Scientist: This site on a TNT domain-containing protein from Burkholderiales mixes charged side chains with exposed aromatic and aliphatic ones, many on loops. How can an antibody Fv cover the greasy parts while compensating polar groups for the water they lose?

The target sequence is: MAHCRNDPYAEERKAAEAAGWKKPDGSVWWPPNRGFQGDPVATELQPGQQLDRYGSERGTFMATAGTPYTDRALAPGTDKIALLNNYEVAKAITVKAGPAIPWFGEQGLGTQFETEKSVGELVATGCLLRK

The starting Fv is: VH: EVKLEESGGGLVQPGGSMKLSCAASGFDIRKKSMDWVRQSPEKGLEWVAEISYDGKIPAIHYAESVKGRFTVSRDDSKSSVYLQMNSLRAEDTGIYYCSGDDFKYWGQGTLVTVSA VL: QVVLTQSPGIMSASPGEKVTITCSASSSLTNMYWFQQKPGTSPKLWIYSTSKLASGVPARFRGSGSGTSYSLTISRMEAEDAATYYCQQDLIYPLTFGGGTKLEIK

The two are predicted to dock like this:
């Protein structure tokens, strides 16, 4: 779909891309808005929902299981050094949900979920099951 | 073949500042969790700070006792992590370790002494 | 925060004895880390994911537990096992360590 609309992040994304996704101090130029394209929506995930995540359980971001890697807009090389971990929702959890900002040269727009507590804490309390 | 090497410790007066460095070799710190842990006779091992990323944003956390006074940072191009310590107190005295990849690797530690 | 209480604080064991060190958590956890530290050296990862031995750790070591109760067991004490052992959780911020168990050889 060709869409010539204002993207509130487009100017920053262009600057970050031109800078190789790095700020002048050498640190990673992370996307704004905690990686959400637009305002995320409070959403209750129901038991049985399948989720996955690249990386350790100390984090709070997940995706619908099987989301294409390029739709996630993760920092370059994440799929090379982090394991993809799978989870199932066991008790309803409230998350922020929305599409990922296109960033790092990836197309984004896949649905991402941000939890309040770490994935590990959600597993410890029985809200998520490791698969 | 993995090596983490802390530096920058020493003697400092209360209220002073100090910056610790941790240089990694044989180990790609990009997209890995890196932590600072300190050790003293009184408190044993105490986690101080984490710098990692969550794939979407940087993930930085601090122990309550250092929040607002310490800043952790990283420079992935130099394979290094830093701990800027401000408003130092006597209770910050200890050996500061850099640890990486979910505590799999540890450096030798650098001594920080906060004394008048 | 999650408080990890190790027991005993200090113990001695003769060569060949079975040793059990416990770590009690104030909140339910899903795994535990254990570290070994000898004087003048940094901690070494010893056991992770509750029961998995880190590289180079002798098979006489065993980790077990769930929920709020975890343990490190040495089936037969060796002189080289004398050290301080720390448990650690990394699931709930702030990350916390136990107070340590100093294990001495008789």
């Amino acid at each position: 779909m060709a869409h010539c609309r204002n993207d509130p992040y487009a100017e920053e994304r262009k600057a970050a891309e031109a800078a190789g996704w790095k700020k002048p101090d050498g640190s990673v130029w992370w996307p704004p808005n905690r990686g959400f394209q637009g305002d995320p929506v409070a959403t209750e995930l129901q038991p049985g929902q399948q989720l996955d995540r690249y990386g350790s359980e100390r984090g709070t971001f997940m995706a619908t299981a099987g989301t294409p890697y390029t739709d996630r807009a993760l920092a370059p090389g994440t799929d090379k050094i982090a394991l993809l971990n799978n989870y199932e929702v066991a008790k309803a959890i409230t998350v922020k949900a929305g599409p990922a900002i296109p960033w790092f040269g990836e197309q984004g727009l896949g649905t991402q979920f941000e939890t309040e507590k770490s994935v590990g804490e959600l597993v410890a309390t029985g809200c998520l099951l490791r698969k | 073949e993995v090596k983490l090497e802390e530096s920058g410790g020493g003697l400092v007066q209360p209220g002073g500042s100090m910056k610790l460095s941790c240089a990694a070799s044989g180990f790609d710190i990009r997209k890995k969790s890196m932590d600072w842990v300190r050790q003293s006779p009184e408190k044993g091992l105490e986690w101080v700070a984490e710098i990692s990323y969550d794939g979407k944003i940087p993930a930085i956390h601090y122990a309550e006792s250092v929040k607002g006074r310490f800043t952790v940072s990283r420079d992935d191009s130099k394979s290094s992590v830093y701990l800027q310590m401000n408003s130092l107190r006597a209770e910050d005295t200890g050996i500061y370790y850099c640890s990486g990849d979910d505590f799999k690797y540890w450096g030798q530690g650098t001594l920080v002494t906060v004394s008048a | 925060q999650v408080v990890l209480t190790q027991s005993p604080g200090i113990m001695s064991a003769s060569p060949g004895e079975k040793v059990t060190i416990t770590c009690s958590a104030s909140s339910s956890l899903t795994n535990m880390y254990w570290f070994q530290q000898k004087p003048g050296t940094s901690p070494k990862l010893w056991i992770y994911s509750t029961s998995k031995l880190a590289s180079g750790v002798p098979a006489r070591f065993r980790g077990s537990g769930s929920g709020t109760s975890y343990s490190l067991t040495i089936s037969r004490m060796e002189a080289e096992d004398a050290a301080t052992y720390y448990c650690q959780q990394d699931l709930i911020y702030p990350l916390t360590f136990g107070g340590g168990t100093k294990l001495e050889i008789k």

Colleague: The structures here are predictions, and every verdict on binding is computed from their interfaces rather than measured. Binder residues are marked heavy or light, and numbering runs sequentially along each chain, not by an antibody scheme.

Scientist: What does heavy Y53V + heavy K56L + light L91F do?

Colleague: That design is a poorer predicted binder than the start. It removes a ring and a charge from CDR-H2 and adds a ring to CDR-L3. Neither design can be placed reliably on the target, so contacts offer no explanation. The start remains the parent, meaning the best design so far.

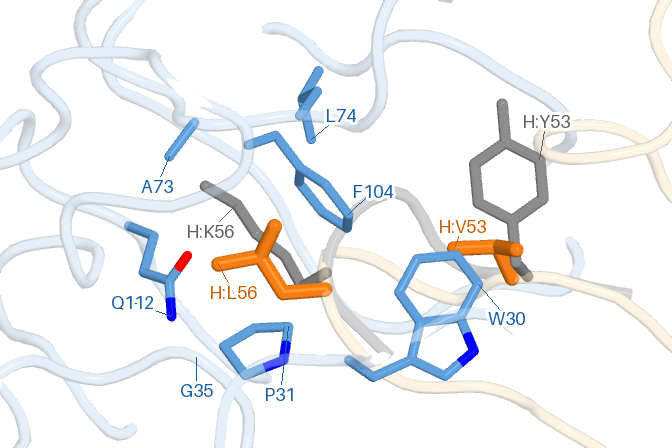
Heavy K56L + heavy Y53V, with old side chains in gray, new ones in orange, and target residues including W30, L74 and Q112 in blue. Each close-up shows one of several predicted models, with close polar atoms joined by dashes; the description keeps to bonds found in a majority of the models.

Scientist: And heavy K56G alone?

Colleague: It is predicted to be deleterious. Glycine removes the side chain and allows the CDR-H2 backbone more freedom, but the pose is still uncertain, and so is the cause.

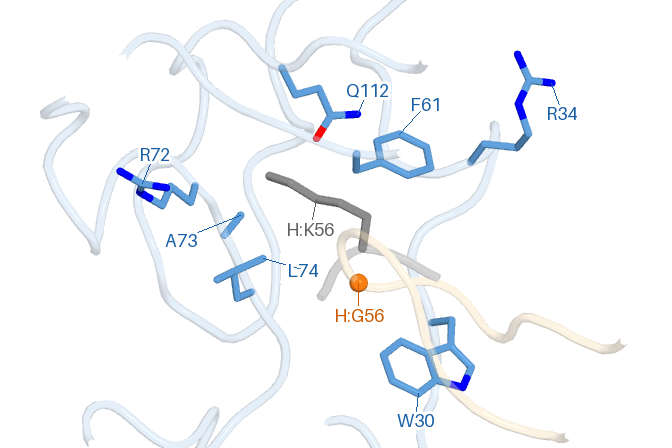
Heavy K56G, with target residues including F61, R72, L74 and Q112.

Scientist: What about heavy K56G + light T30M + light L91F?

Colleague: This is predicted to bind more weakly too. Adding larger hydrophobic side chains in CDR-L1 and CDR-L3 does not rescue the glycine design, and there is no dependable pose to interpret.

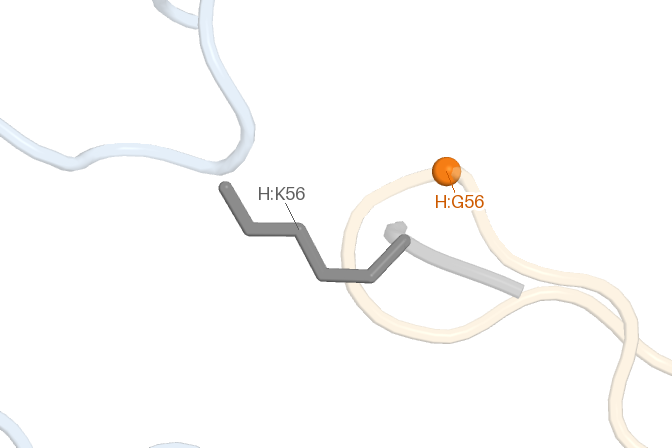
Heavy K56G, with the old binder superimposed on the new pose and no target residue near enough to draw.

Scientist: How does heavy Y53I fare?

Colleague: It is predicted to be neutral, so the parent stays. The isoleucine rests against target W30, a reasonable partner for a hydrocarbon side chain, but that contact brings no clear advantage over the start.

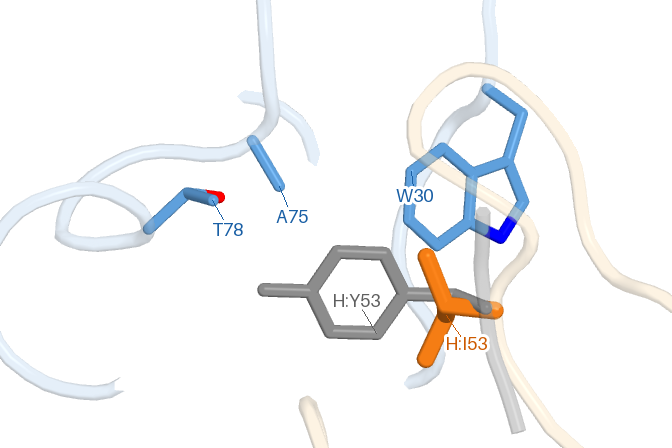
Heavy Y53I beside target W30, A75 and T78.

Scientist: What happens with heavy S33L, in CDR-H1?

Colleague: The modelled interface deteriorates. Leucine adds bulk and removes a hydroxyl, but without a trustworthy pose neither change can be singled out.

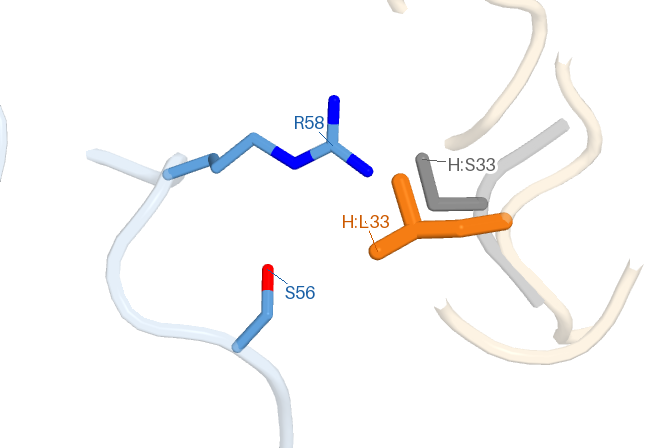
Heavy S33L with target S56 and R58.

Scientist: And heavy D102E, in CDR-H3?

Colleague: It is predicted to bind more tightly and becomes the parent. The Fv now has a credible placement, with the glutamate just brushing target S56 and R58. An extra methylene may bring the negative charge nearer the arginine, although such faint contact is an incomplete explanation.

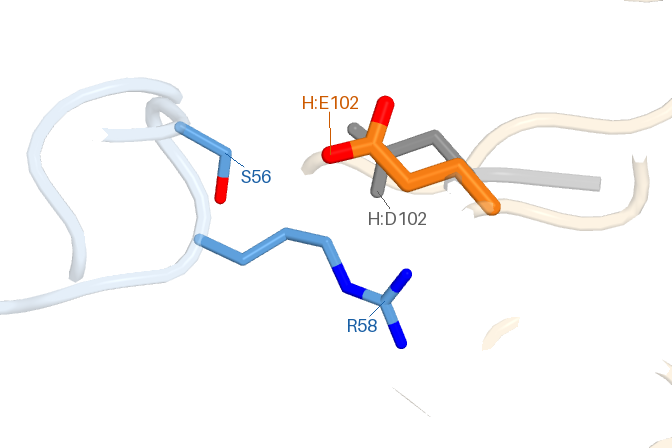
Heavy D102E with target S56 and R58.

Scientist: On that parent, what does heavy K56N + heavy I57S give?

Colleague: A poorer predicted binder. In the parent, heavy K56 lies against target F61, L74 and Q112, and hydrogen-bonds to Q112 and the R72 backbone. Heavy I57 covers target R34 and F61. With the short polar replacements, the pose becomes uncertain again. Losing nonpolar cover over F61 is a plausible cause, though the two substitutions cannot be separated.

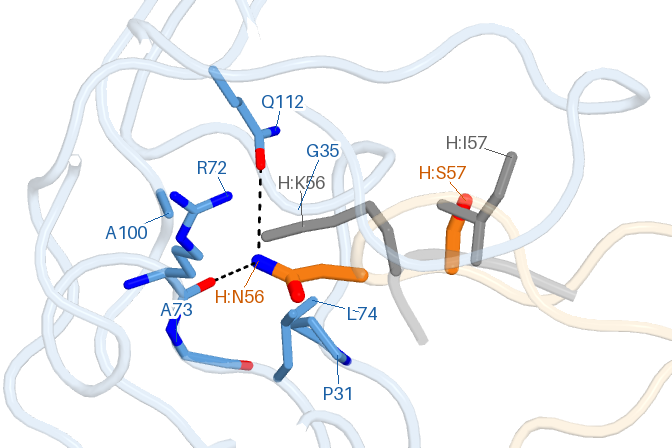
Heavy K56N + heavy I57S, with target residues including G35, R72, L74 and Q112.

Scientist: What about light D90N, in CDR-L3?

Colleague: The modelled interface improves greatly, and this is the new parent. The aspartate sits against target R58, whereas the asparagine hydrogen-bonds to it through its own backbone. Heavy E102 gains a salt bridge to R58 as heavy D35 loses one. Heavy Y53 also leaves target W30, and the light L91 backbone loses its bond to target S118. Removing a charge may let the acids around R58 arrange more favorably, but the contacts alone do not explain so large a gain. An acid beside an arginine is not automatically helpful.

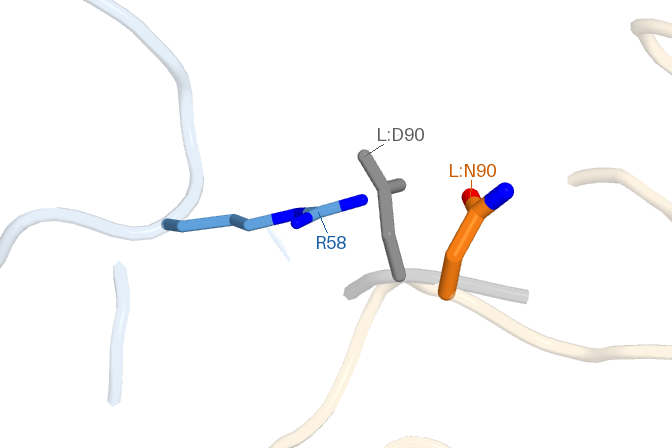
Light D90N beside target R58.

Scientist: How does heavy K31L + heavy K56P compare?

Colleague: The pair is predicted to be beneficial and is carried forward. In CDR-H1, heavy K31 only grazes target I81, while leucine settles against A75 and I81, a sensible nonpolar match. Proline gives up the hydrogen bonds of heavy K56 but keeps target F61 and adds G35. Nearby, heavy D54 gains contact with target G59 and a bond to the T60 backbone, heavy Y53 shifts from target I81 to W30, and heavy G55 loses its backbone bond to target A75. CDR-H2 appears to reseat, and the credit belongs to the pair.

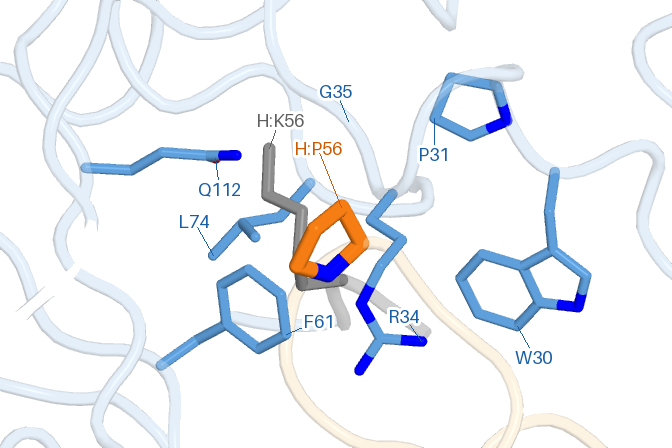
Heavy K56P, with target residues including R34, G35, F61 and Q112.

Scientist: And heavy K32R + heavy P58E?

Colleague: This is a better predicted binder and takes over as parent. Heavy position 32 still touches target I81, and heavy position 58 still touches target W30. Heavy P56 gains contact with target R34, perhaps through a small loop adjustment, but otherwise the contacts say little about why.

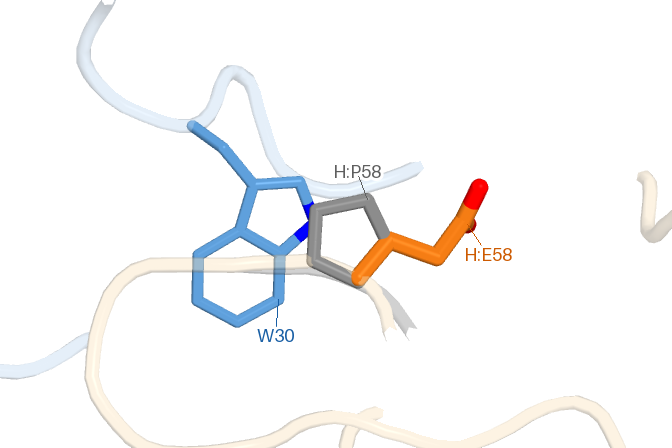
Heavy P58E beside target W30.

Scientist: What does light T30S do?

Colleague: Predicted binding is essentially unchanged, so it is not kept. Like threonine, serine touches target V123 and A124 and hydrogen-bonds to R130, and its backbone now bonds to R130 too. Target R58 gains a hydrogen bond with heavy S33, a salt bridge with heavy D35 and contact with heavy E50, but loses bonds to light N90 and light Y93. These exchanges may roughly cancel.

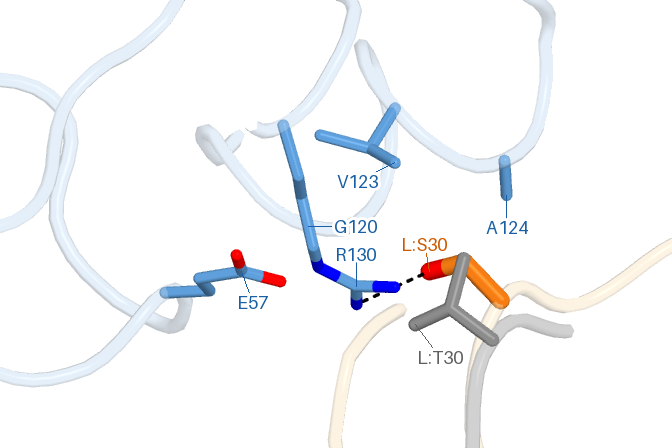
Light T30S, with target residues including V123, A124 and R130.

Scientist: Suppose the design is heavy Y53S + light L29V + light T30S?

Colleague: Then the modelled interface improves, and all three substitutions enter the parent. Heavy S53 still touches target W30 without a ring, and light V29, like the leucine, only skims target A124. Light S30 makes the contacts just described plus a hydrogen bond to the target G120 backbone. Heavy R30 gains a bond to the target P76 backbone, while heavy D54 loses its packing against target F61. Target R58 again trades its bonds with light N90 and light Y93 for heavy S33 and heavy D35. Since light T30S alone is neutral, one or both of the other smaller side chains probably contribute, perhaps by allowing a closer fit.

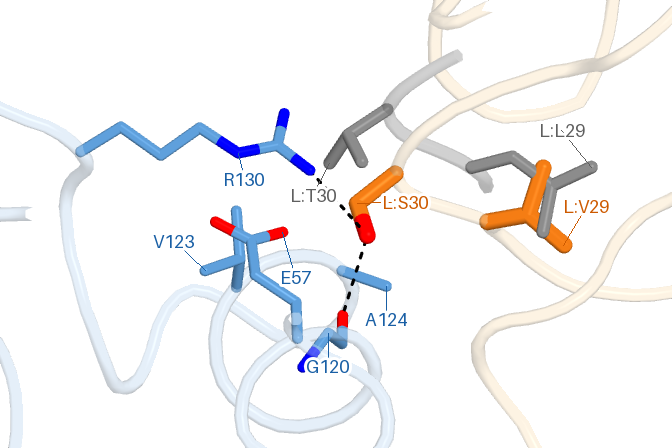
Light T30S + light L29V, with target residues including G120, V123, A124 and R130.

Scientist: What about heavy E58T + light S30M?

Colleague: It is predicted to bind much more weakly. Heavy T58 loses target W30 and finds no stable partner. Methionine retains target V123 and A124, but the serine's hydrogen bonds to target G120 and R130 vanish. Despite some new contacts elsewhere, heavy R30 releases target P76, and heavy L31 leaves target W30 and A75. Replacing a compact polar anchor with a long nonpolar chain could be costly, though either substitution may be responsible.

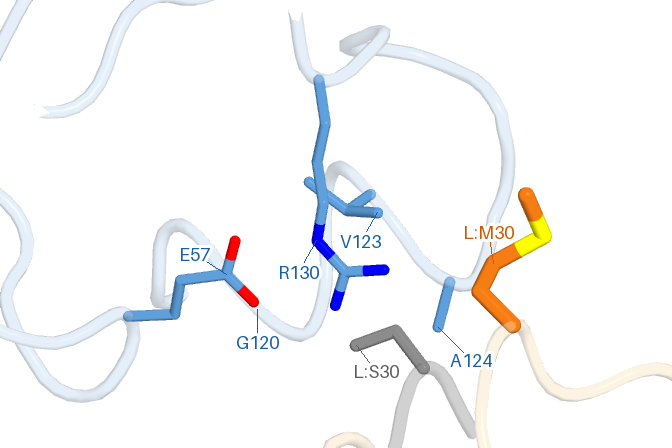
Light S30M, with target residues including G120, V123, A124 and R130.

Scientist: And heavy I57L + heavy F103Y + light Y93D?

Colleague: That combination is predicted to be deleterious. Heavy L57 keeps target R34 and F61. However, light Y93 lies against target R58 and heavy F103 grazes it, and neither replacement holds a target contact. R58 also loses its hydrogen bond to heavy S33 and salt bridge to heavy E102, and heavy R30 loses target P76. The likeliest reading is that the enclosure around the arginine is disturbed, and another acid does not compensate.

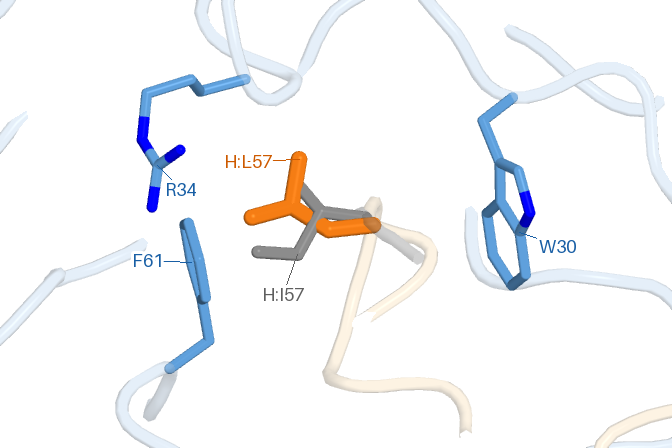
Heavy I57L with target W30, R34 and F61.

Scientist: How does heavy L31Y fare?

Colleague: The modelled interface deteriorates sharply. Leucine contacts target W30, A75 and I81, while tyrosine keeps W30 and A75, loses I81 and reaches V28 and P76. The hydrogen bonds from heavy R30 to target P76 and heavy E102 to target S56 disappear, as does the heavy D35 salt bridge to target R58, although light N90 and light Y93 regain bonds to that arginine. The ring seems too bulky to fit without shifting the Fv.

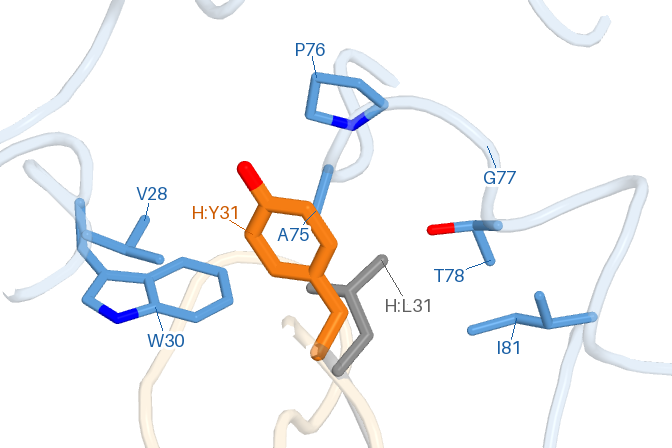
Heavy L31Y, with target residues including V28, W30, A75, P76 and I81.

Scientist: What about heavy L31Y + heavy P56V?

Colleague: This is also a far poorer predicted binder than the parent. Tyrosine has the same partners as before, and valine keeps target F61 but loses the proline's contacts with target R34 and G35. Heavy G55 regains its backbone bond to target A75, yet heavy R30 and heavy D35 again lose their bonds, and light L91 leaves target R58. Tyrosine alone causes a large drop, so we can say only that valine fails to rescue it.

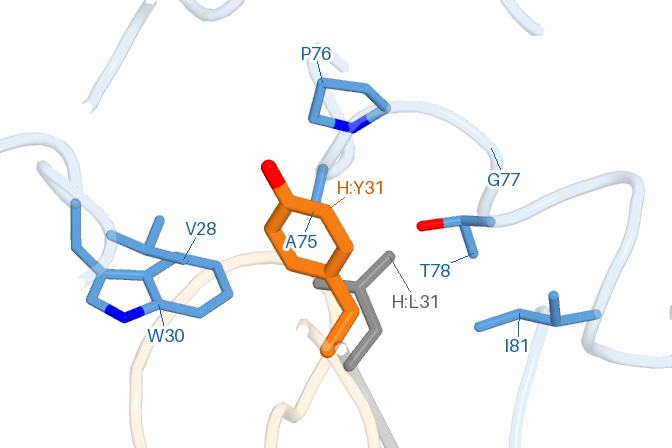
Heavy L31Y in the paired design, with target residues including V28, W30, A75 and P76.

Scientist: And light S28H, in CDR-L1?

Colleague: It is predicted to be neutral, and the parent stands. Serine hydrogen-bonds to the target A124 backbone, whereas histidine leans against that residue, apparently an even trade.

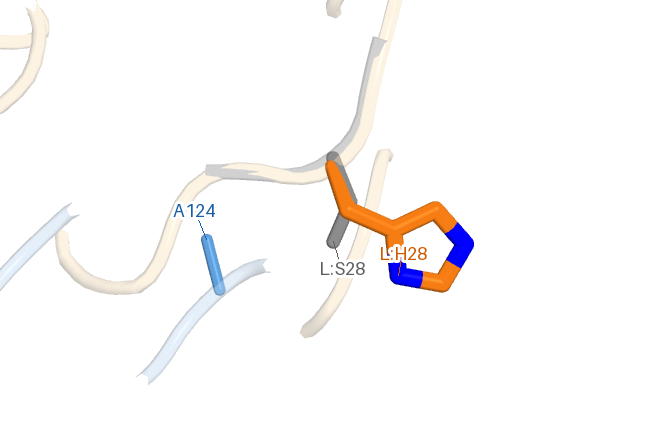
Light S28H beside target A124.

Scientist: Which design comes out best overall?

Colleague: The one carrying heavy K31L + K32R + Y53S + K56P + P58E + D102E and light L29V + T30S + D90N. It is predicted to bind far more tightly than the start, and its interface is modelled with confidence.

Its sequence is: VH: EVKLEESGGGLVQPGGSMKLSCAASGFDIRLRSMDWVRQSPEKGLEWVAEISSDGPIEAIHYAESVKGRFTVSRDDSKSSVYLQMNSLRAEDTGIYYCSGDEFKYWGQGTLVTVSA VL: QVVLTQSPGIMSASPGEKVTITCSASSSVSNMYWFQQKPGTSPKLWIYSTSKLASGVPARFRGSGSGTSYSLTISRMEAEDAATYYCQQNLIYPLTFGGGTKLEIK

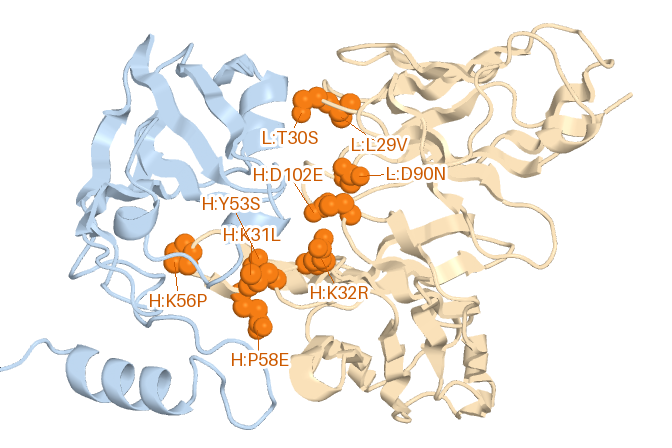
The whole final complex, with the target in pale blue, the binder in pale orange and side chains that differ from the start as orange spheres.

Scientist: So what does this target want from a binder?

Colleague: The predictions favor a mixed enclosure around target R58. Heavy D35, E50 and E102 supply salt bridges, heavy S33 adds a hydrogen bond, and light L91, Y93 and L95 form nonpolar walls. At light position 90, neutral asparagine is strongly preferred to aspartate.

They also favor moderately sized hydrophobic side chains, with heavy L31 against target W30, A75 and I81, and heavy P56 and I57 over target R34 and F61. Polar anchors complete the fit: heavy D54 pairs with target R53 and bonds to T60 and the F61 backbone, heavy R30 reaches the target P76 backbone, and the small light S30 bonds to target G120 and R130. Several of these residues arrive in combinations or are never varied, so their individual worth is inferred.

The predictions argue most directly against tyrosine at heavy position 31. More tentatively, they disfavor short polar residues at heavy 56 and 57 together, methionine at light 30 with threonine at heavy 58, and an acid in place of light Y93.